# Designing a minibinder for a UbiC transcription regulator-associated domain

The target is the UbiC transcription regulator-associated domain-containing protein from Corallococcus sicarius.

Target sequence: MWNAWVETWSGVALASGQERTQTMRIRHPNGPLEQRSTLRHRGAVPGTPGAVRLEWETALEGASYRQVVARSRELRCNTALVRNASDPCATEVLESASSVTTVELLTEPDTLRPLSVRTVRTEAFTVKGQPPVLQREARSFDFEWPRKAKRTTPR

Starting binder: MLKIKVHLHSSSGSDDDDSNFEFMKIIIAIFLAAAVYAKKEGYSKEELKEILKELKEAMKKIKKYFDTDGVDDFDKFINDVIDELKK

Here is the predicted structure of the unmutated complex.
């Protein structure tokens, strides 16, 4: 996946406004997963000549992800029950789970240099009879490239 | 001078999870692209030294166990990043 985007940027695989979605099966200790990945070309960046915005979304969701999460929660619950045999975790029923990560990349396709990267991971879980739990992690990387000094020929 | 400003915001919930495997590879590949650009751009020797330092520091924030202590040139850094992506 990563090799394809690095090699493709000089050739431009997507036109502005286009997207490509792929589903992959991945292995996890708690069971098989399906991952949906979408690459989107968002076009030019206003105010930044020569730059484009690309978005990469990966999603773990559906029954396979719920089962993997439920197994992980079961294992943690087994530990909790050793400390407290009446821990309510033993009766919890996981109704849904999802994990979605979006990477926004601002880059110059002629050079492939990154200008900024923003990532957001959102995890959501619903246990029957409880309010949904939402967890969010965001990261931002801003690349301030040095300008090359103009060559001055003092002669 | 290259500056990589990193901002992290996380609600609690704490974990060093493996579910970010594909996300981490995307970010590492972006740093590879940055290193390749810097090597090709024709920065001075002094500029490249500073750029390498900044890339190494930012990479440590991304992958804590990525060893950069013995890395003193761009070819070594690029190869180490490629090796990490192959894991």
């Amino acid at each position: 996946m990563w090799n394809a985007w690095v090699e493709t940027w000089s050739g431009v695989a997507l036109a502005s406004g286009q997207e490509r979605t792929q589903t992959m099966r991945i292995r996890h200790p708690n069971g098989p997963l399906e991952q949906r990945s979408t690459l989107r070309h968002r076009g030019a960046v206003p105010g930044t000549p020569g730059a484009v915005r690309l978005e990469w979304e990966t999603a773990l969701e559906g029954a396979s992800y719920r089962q993997v999460v439920a197994r992980s929660r079961e294992l943690r619950c087994n530990t909790a029950l050793v400390r407290n045999a009446s821990d309510p975790c033993a009766t919890e029923v996981l109704e849904s789970a999802s994990s979605v990560t979006t990477v926004e990349l601002l880059t110059e396709p002629d050079t492939l240099r990154p200008l900024s990267v923003r990532t957001v991971r959102t995890e959501a879980f619903t246990v029957k009879g409880q309010p949904p739990v939402l967890q969010r992690e965001a990261r931002s990387f801003d690349f301030e490239w040095p300008r090359k000094a103009k060559r001055t020929t003092p002669r | 001078m290259l500056k990589i400003k990193v901002h992290l915001h996380s609600s609690s919930g704490s974990d060093d999870d493996d579910s970010n495997f594909e996300f981490m590879k995307i970010i590492i590949a972006i740093f590879l692209a940055a290193a390749v650009y810097a090597k090709k751009e024709g920065y001075s020797k002094e500029e490249l030294k500073e750029i390498l330092k900044e890339l190494k520091e930012a990479m440590k924030k991304i992958k804590k166990y990525f060893d950069t202590d013995g890395v003193d040139d761009f070819d070594k850094f690029i190869n180490d990043v490629i090796d990490e992506l192959k894991k």

All structures and effects on binding described here come from computation, not experiment.

## The first helix and the paired strand

What does Asn20Thr + Phe23Glu + Ile30Thr do in the binder's first helix? Predicted binding is essentially unchanged, so the starting design remains the incumbent. Thr20 gains packing against target Arg121. Glu23 gives up phenylalanine's contact with target Val103 but forms a hydrogen bond to Thr119 and a salt bridge with Arg139. The smaller Thr30 trades target Leu105 for Phe143. These gains and losses may cancel.

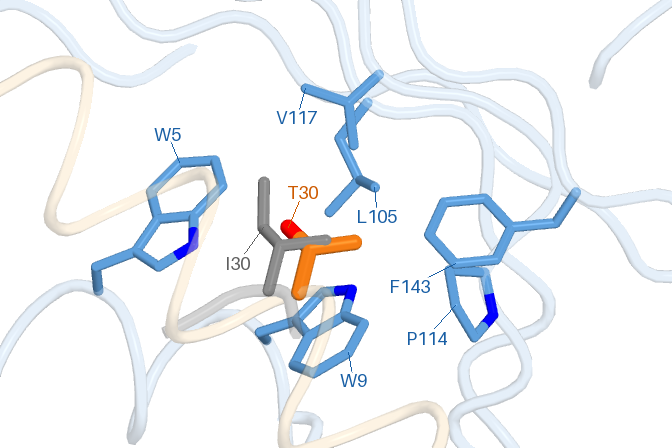
Ile30Thr near target Leu105, Pro114, Val117 and Phe143, with the old side chain gray, the new one orange and target residues blue. Throughout, dashed lines are the polar contacts of just the one model drawn; a bond that most other predictions lack is treated as absent in the text.

How does His9Leu, on the binder's strand, compare? It is expected to leave affinity about the same and is not kept. Leucine retains the backbone hydrogen bond to target Ala138 and adds packing on Ala138, Arg139 and Ser140, while binder Ile4 loses contact with target Phe141. Strand pairing uses main-chain atoms, which may explain the tolerance.

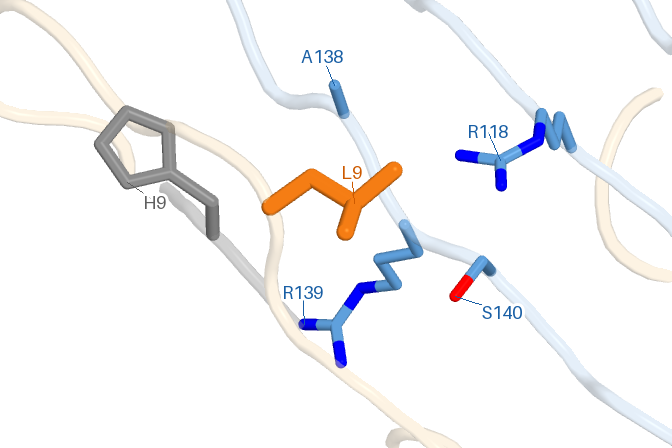
His9Leu beside target Ala138, Arg139 and Ser140.

What about His9Ile + Asp17Gln + Ala29Lys? The predicted effect is neutral, and the incumbent stays. Ile9 also keeps the backbone bond to target Ala138 and packs on Ala138 and Arg139. Gln17 loses aspartate's already faint contacts, and Lys29 only grazes target Trp5, where alanine sat against Trp2 and Trp5. The binder shifts, and new backbone bonds from its Ser10 and Ser12 may compensate.

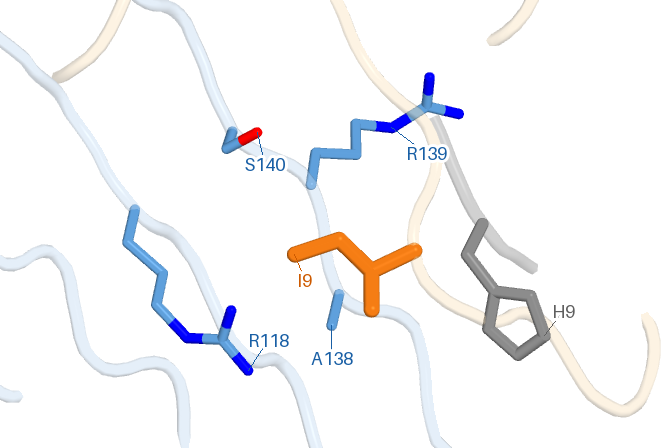
His9Ile beside target Ala138, Arg139 and Ser140.

What follows from His7Lys, on the same strand? It is predicted to strengthen binding, and this candidate becomes the incumbent. Lysine makes the same backbone bond to target Ser140 as histidine, so its own contacts do not explain the gain. Nearby, binder His9 now packs on target Ala138 and Arg139 and hydrogen-bonds to Ser140, suggesting an indirect effect on how the strand sits.

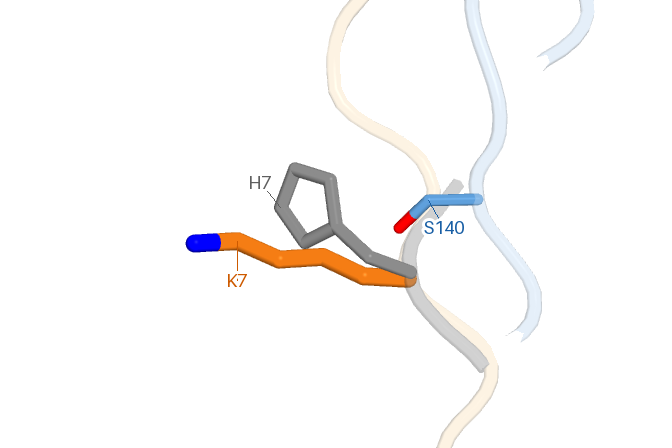
His7Lys beside target Ser140.

## The helices and the target's hydrophobic surface

How does the binder respond to Phe31Asn + Ala34Leu + Ala58Lys? Predicted binding is greatly reduced, and the mutations are dropped. No reliable bound arrangement emerges, so only the old contacts can guide us. Phe31 lay against target Phe141 and Phe143, Ala34 against Pro114 and Trp145, and Ala58 at the fringe of Phe141. Removing an aromatic ring, crowding a tight spot or introducing a charge could each be responsible.

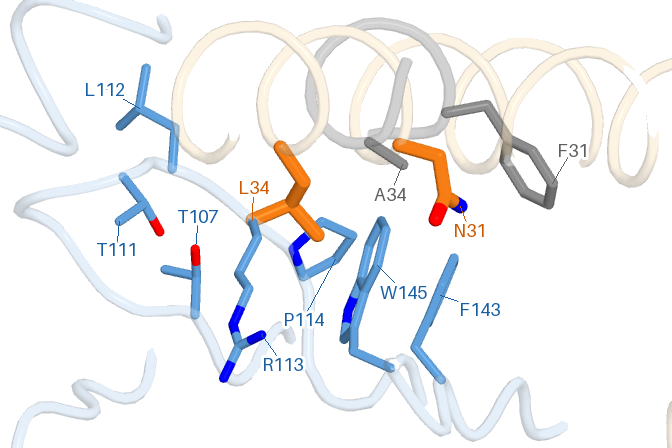
Ala34Leu and Phe31Asn, laid onto the earlier design's pose, near target Pro114, Phe143 and Trp145.

What does Phe23Glu do on its own? It is expected to reduce affinity, so the incumbent holds. Phenylalanine covers target Thr101, Val103 and Thr119. Glutamate again loses Val103 while bonding to Thr119 and Arg139, and binder His9 loses its added contacts. In this background, the polar bonds apparently do not repay the lost packing and the cost of stripping water from a charge.

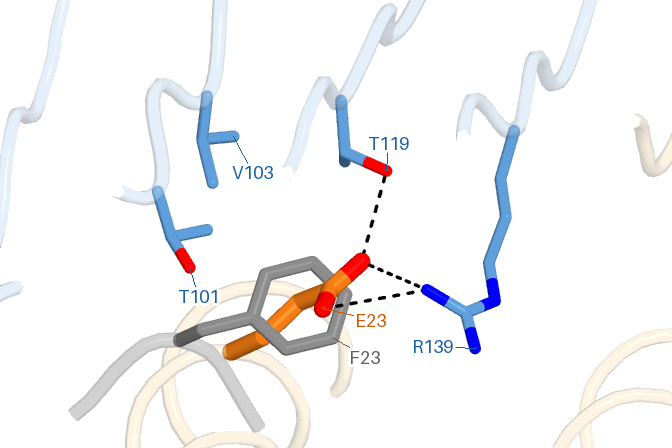
Phe23Glu among target Thr101, Val103, Thr119 and Arg139.

Does Leu32Arg, farther along the first helix, matter? Predicted binding is about the same, and the candidate is set aside. Leucine packs on target Trp2, whereas arginine finds no lasting partner. That contact seems dispensable, and a long charged side chain can probably turn toward water here.

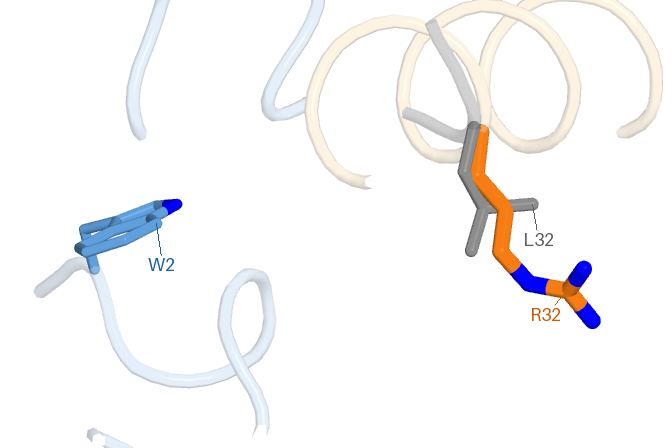
Leu32Arg near target Trp2.

What happens with Ile62Gln in the second helix? This candidate is expected to be a weaker binder and is not kept. Isoleucine rests on target Phe141, but polar glutamine makes no stable contact with the target. Binder Ile4 also loses Phe141, and Leu2 loses target Phe143, suggesting that Ile62 supports a shared hydrophobic cluster.

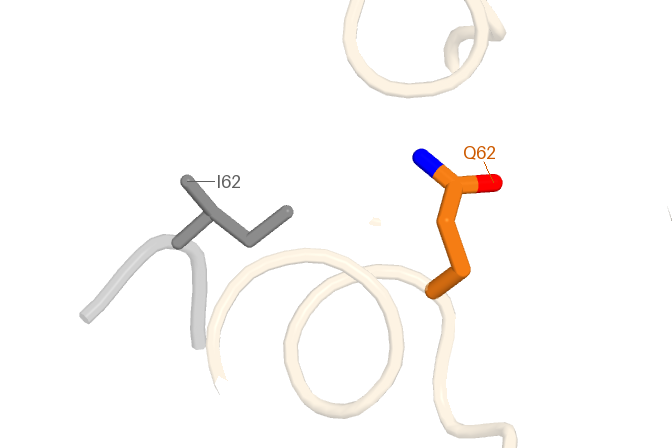
Ile62Gln, with the old binder laid onto the new pose and no target residue close enough to draw.

## Where strand, loop and helices meet the target

How does His9Leu + Ser19Met + Phe23Glu fare? The predicted effect is negative, leaving the incumbent in place. Leu9 keeps only the backbone bond to target Ala138. In the binder's loop, Met19 exchanges a hydrogen bond to target Ser99 for packing on Leu60. Glu23 touches only target Thr101, without its earlier polar bonds. Phe23Glu is unfavorable alone, but its share of this loss cannot be separated.

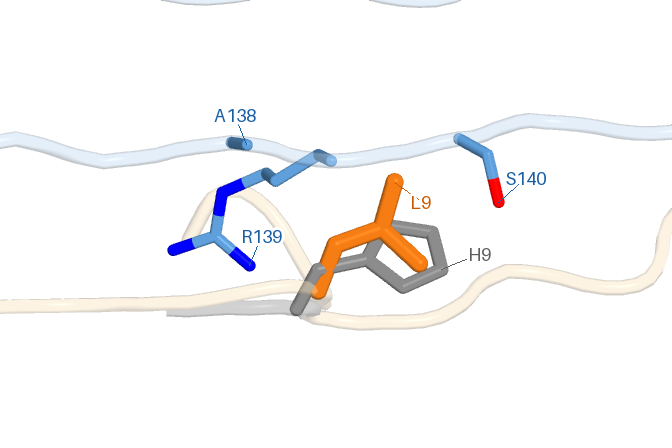
His9Leu beside target Ala138, Arg139 and Ser140.

What is the effect of Gly13His + Asn20Phe + Ala33Leu? The combination is predicted to weaken binding sharply and is discarded. His13 loses glycine's slight touch on target Gln135, and Phe20 gives up asparagine's hydrogen bonds to Thr58 and Thr101 without a replacement. Leu33 reaches target Leu39, Leu54 and Leu105 instead of Trp2, and the binder moves. The added bulk may displace it, though no single mutation can be blamed.

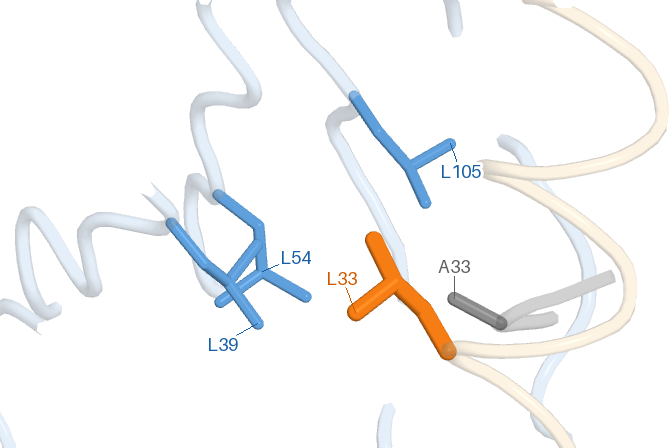
Ala33Leu near target Leu39, Leu54 and Leu105, with the old binder laid onto the new pose.

What comes of Glu22Pro, early in the first helix? Predicted binding is reduced, so Glu22 stays. Both residues pack on target Gln35 and Thr58, and the local contacts therefore give no explanation. Proline restricts the backbone and lacks an amide hydrogen, which might alter how the helix sits. Farther away, binder Ile4 and His9 lose packing on the target's strand.

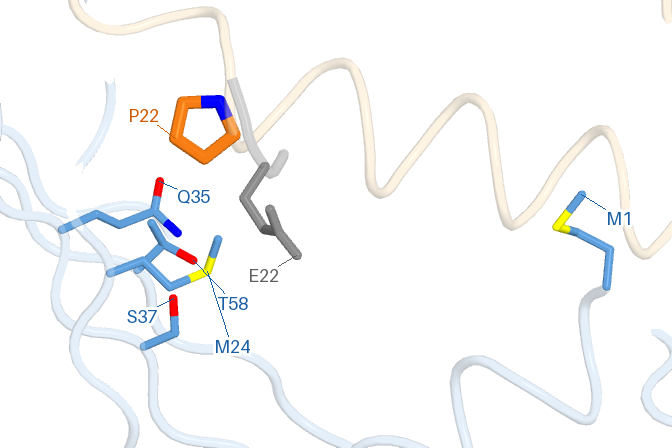
Glu22Pro near target Gln35 and Thr58.

How does Ile62Tyr compare with the incumbent? It is expected to reduce affinity and is not adopted. Like glutamine, tyrosine fails to keep isoleucine's contact with target Phe141, and binder Leu2 again loses Phe143. An aromatic ring is apparently no substitute, so shape probably matters here as well as hydrophobicity.

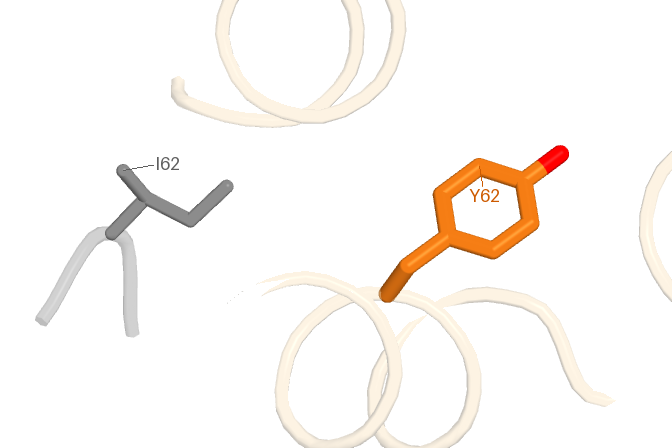
Ile62Tyr, with the old binder laid onto the new pose and no target residue near enough to show.

What does Lys3Gly + Leu8Phe + Ile62Met bring? This candidate is expected to be a much weaker binder, and the incumbent stands. Gly3 loses lysine's backbone bond to target Glu144. Phe8 keeps target Arg139 but swaps Glu137 for Phe141, which Met62 still touches. The binder shifts, and its Leu2 leaves target Phe143 and Trp145. A flexible glycine or a bulky ring could upset the strand pairing, and keeping a contact from position 62 is not enough.

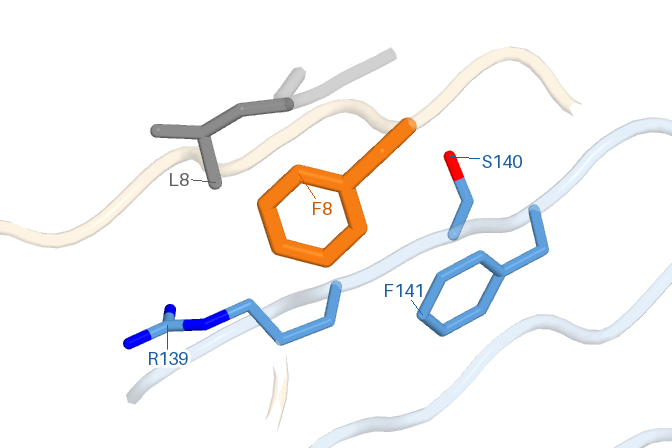
Leu8Phe near target Arg139, Ser140 and Phe141, with the old binder laid onto the new pose.

## The long loop and the adjoining helix

How much does Ser19Ala change? Predicted binding is effectively unchanged, and serine is retained. Without the hydroxyl, the hydrogen bond to target Ser99 disappears, and alanine only brushes His28, Gln35 and Leu60. Binder Asp17 loses a salt bridge with target Arg121 but also escapes the like charge of Glu123, so the changes may balance.

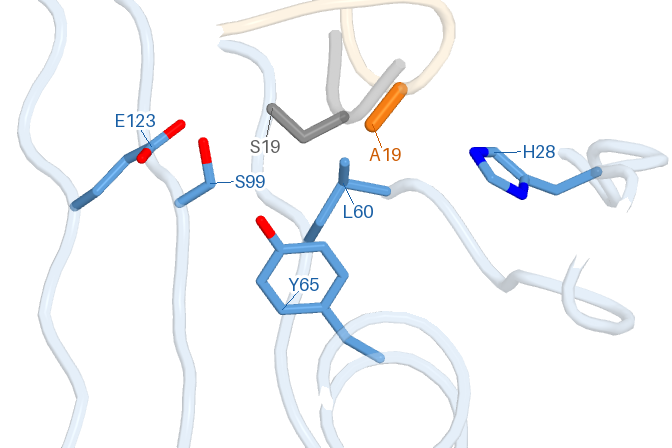
Ser19Ala near target His28, Leu60, Ser99 and Glu123.

What results from Asp18Asn + Phe23Glu + Leu32Arg? The combination is expected to enhance affinity and becomes the incumbent. Uncharged Asn18 keeps aspartate's hydrogen bond to target His28 and adds one to Ser72. Glu23 bonds to target Thr119 and Arg139 as it does alone, while Arg32 loses leucine's contact with Trp2. Binder His9 loses its added contacts, so these appear inessential.

Separately, Phe23Glu is unfavorable and Leu32Arg neutral. That makes Asp18Asn a plausible contributor, but it is not tested alone, and the gain may depend on the combination.

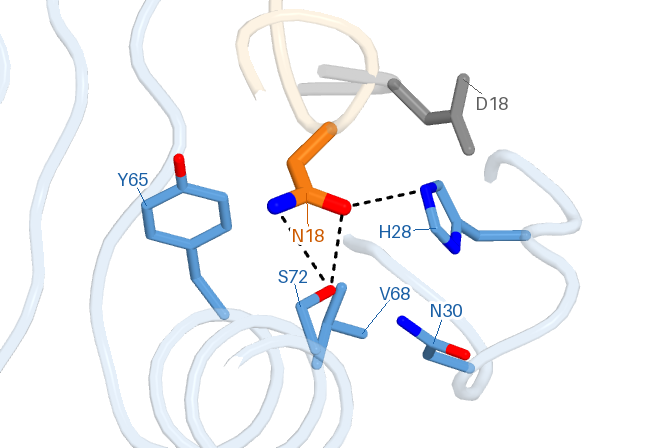
Asp18Asn near target His28, Val68 and Ser72.

Where does Val6Ile + Asp15Asn + Ile30Tyr lead? The predicted effect is strongly negative, and the incumbent is kept. Ile6 packs on target Phe141 as valine did, and Asn15 moves from the fringe of Arg76 onto Gln135. Tyr30 keeps target Leu105 and Val117 but trades Pro114 for Trp5. Binder Asn18 and Ser19 lose their bonds to target His28 and Ser99. Since a candidate with the smaller Thr30 is tolerated, crowding by tyrosine is plausible, though not isolated.

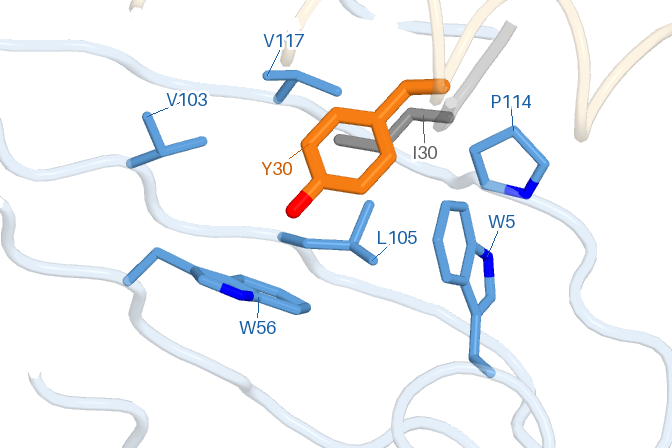
Ile30Tyr among target Trp5, Leu105, Pro114 and Val117.

## The interface as a whole

The best design carries His7Lys + Asp18Asn + Phe23Glu + Leu32Arg. It is expected to be a much stronger binder than the starting design, and its interface is modelled with confidence.

Final binder: MLKIKVKLHSSSGSDDDNSNFEEMKIIIAIFRAAAVYAKKEGYSKEELKEILKELKEAMKKIKKYFDTDGVDDFDKFINDVIDELKK

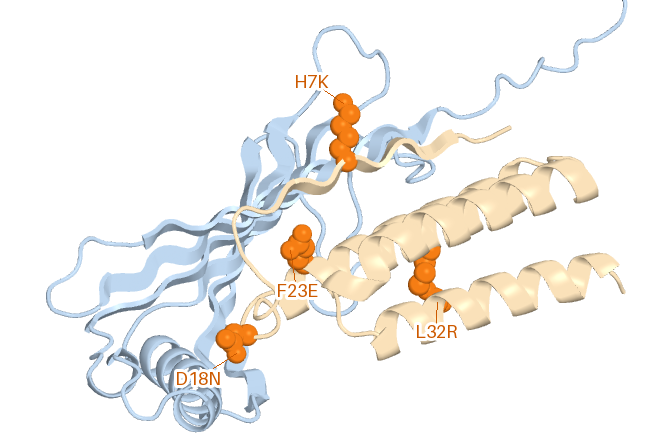
The whole final complex, with the target pale blue, the binder pale orange and the side chains that differ from the start as orange spheres.

The predictions favor a binder strand whose positions 3, 5, 7 and 9 pair through the backbone with target Glu144, Asp142, Ser140 and Ala138. Lysine is preferred to histidine at 7, while 9 accepts histidine, leucine or isoleucine.

They also favor closely fitted hydrophobic side chains. Binder Leu2, Ile4, Val6, Ile27, Phe31 and Ile62 cover the patch formed by target Phe141 and Phe143, with isoleucine preferred to glutamine or tyrosine at 62. Along the first helix, Ile26 meets target Trp56 and Val103, Ile30 meets Leu105, Pro114 and Val117, and the small Ala34 fits against Pro114 and Trp145.

Polar side chains suit the loop end, where binder Asn18 bonds to target His28 and Ser72. Glu23 reaches target Thr119 and Arg139 but is favored only in the company of Asn18 and Arg32. Positions 19 and 32 are forgiving, accepting alanine and arginine respectively.

The predictions argue against proline at binder position 22 and against losing the packing at 62. Glycine at 3, a polar residue at 31, lysine at 58 and added bulk at 8, 20, 30, 33 or 34 also call for caution, although that evidence comes only from combined mutations.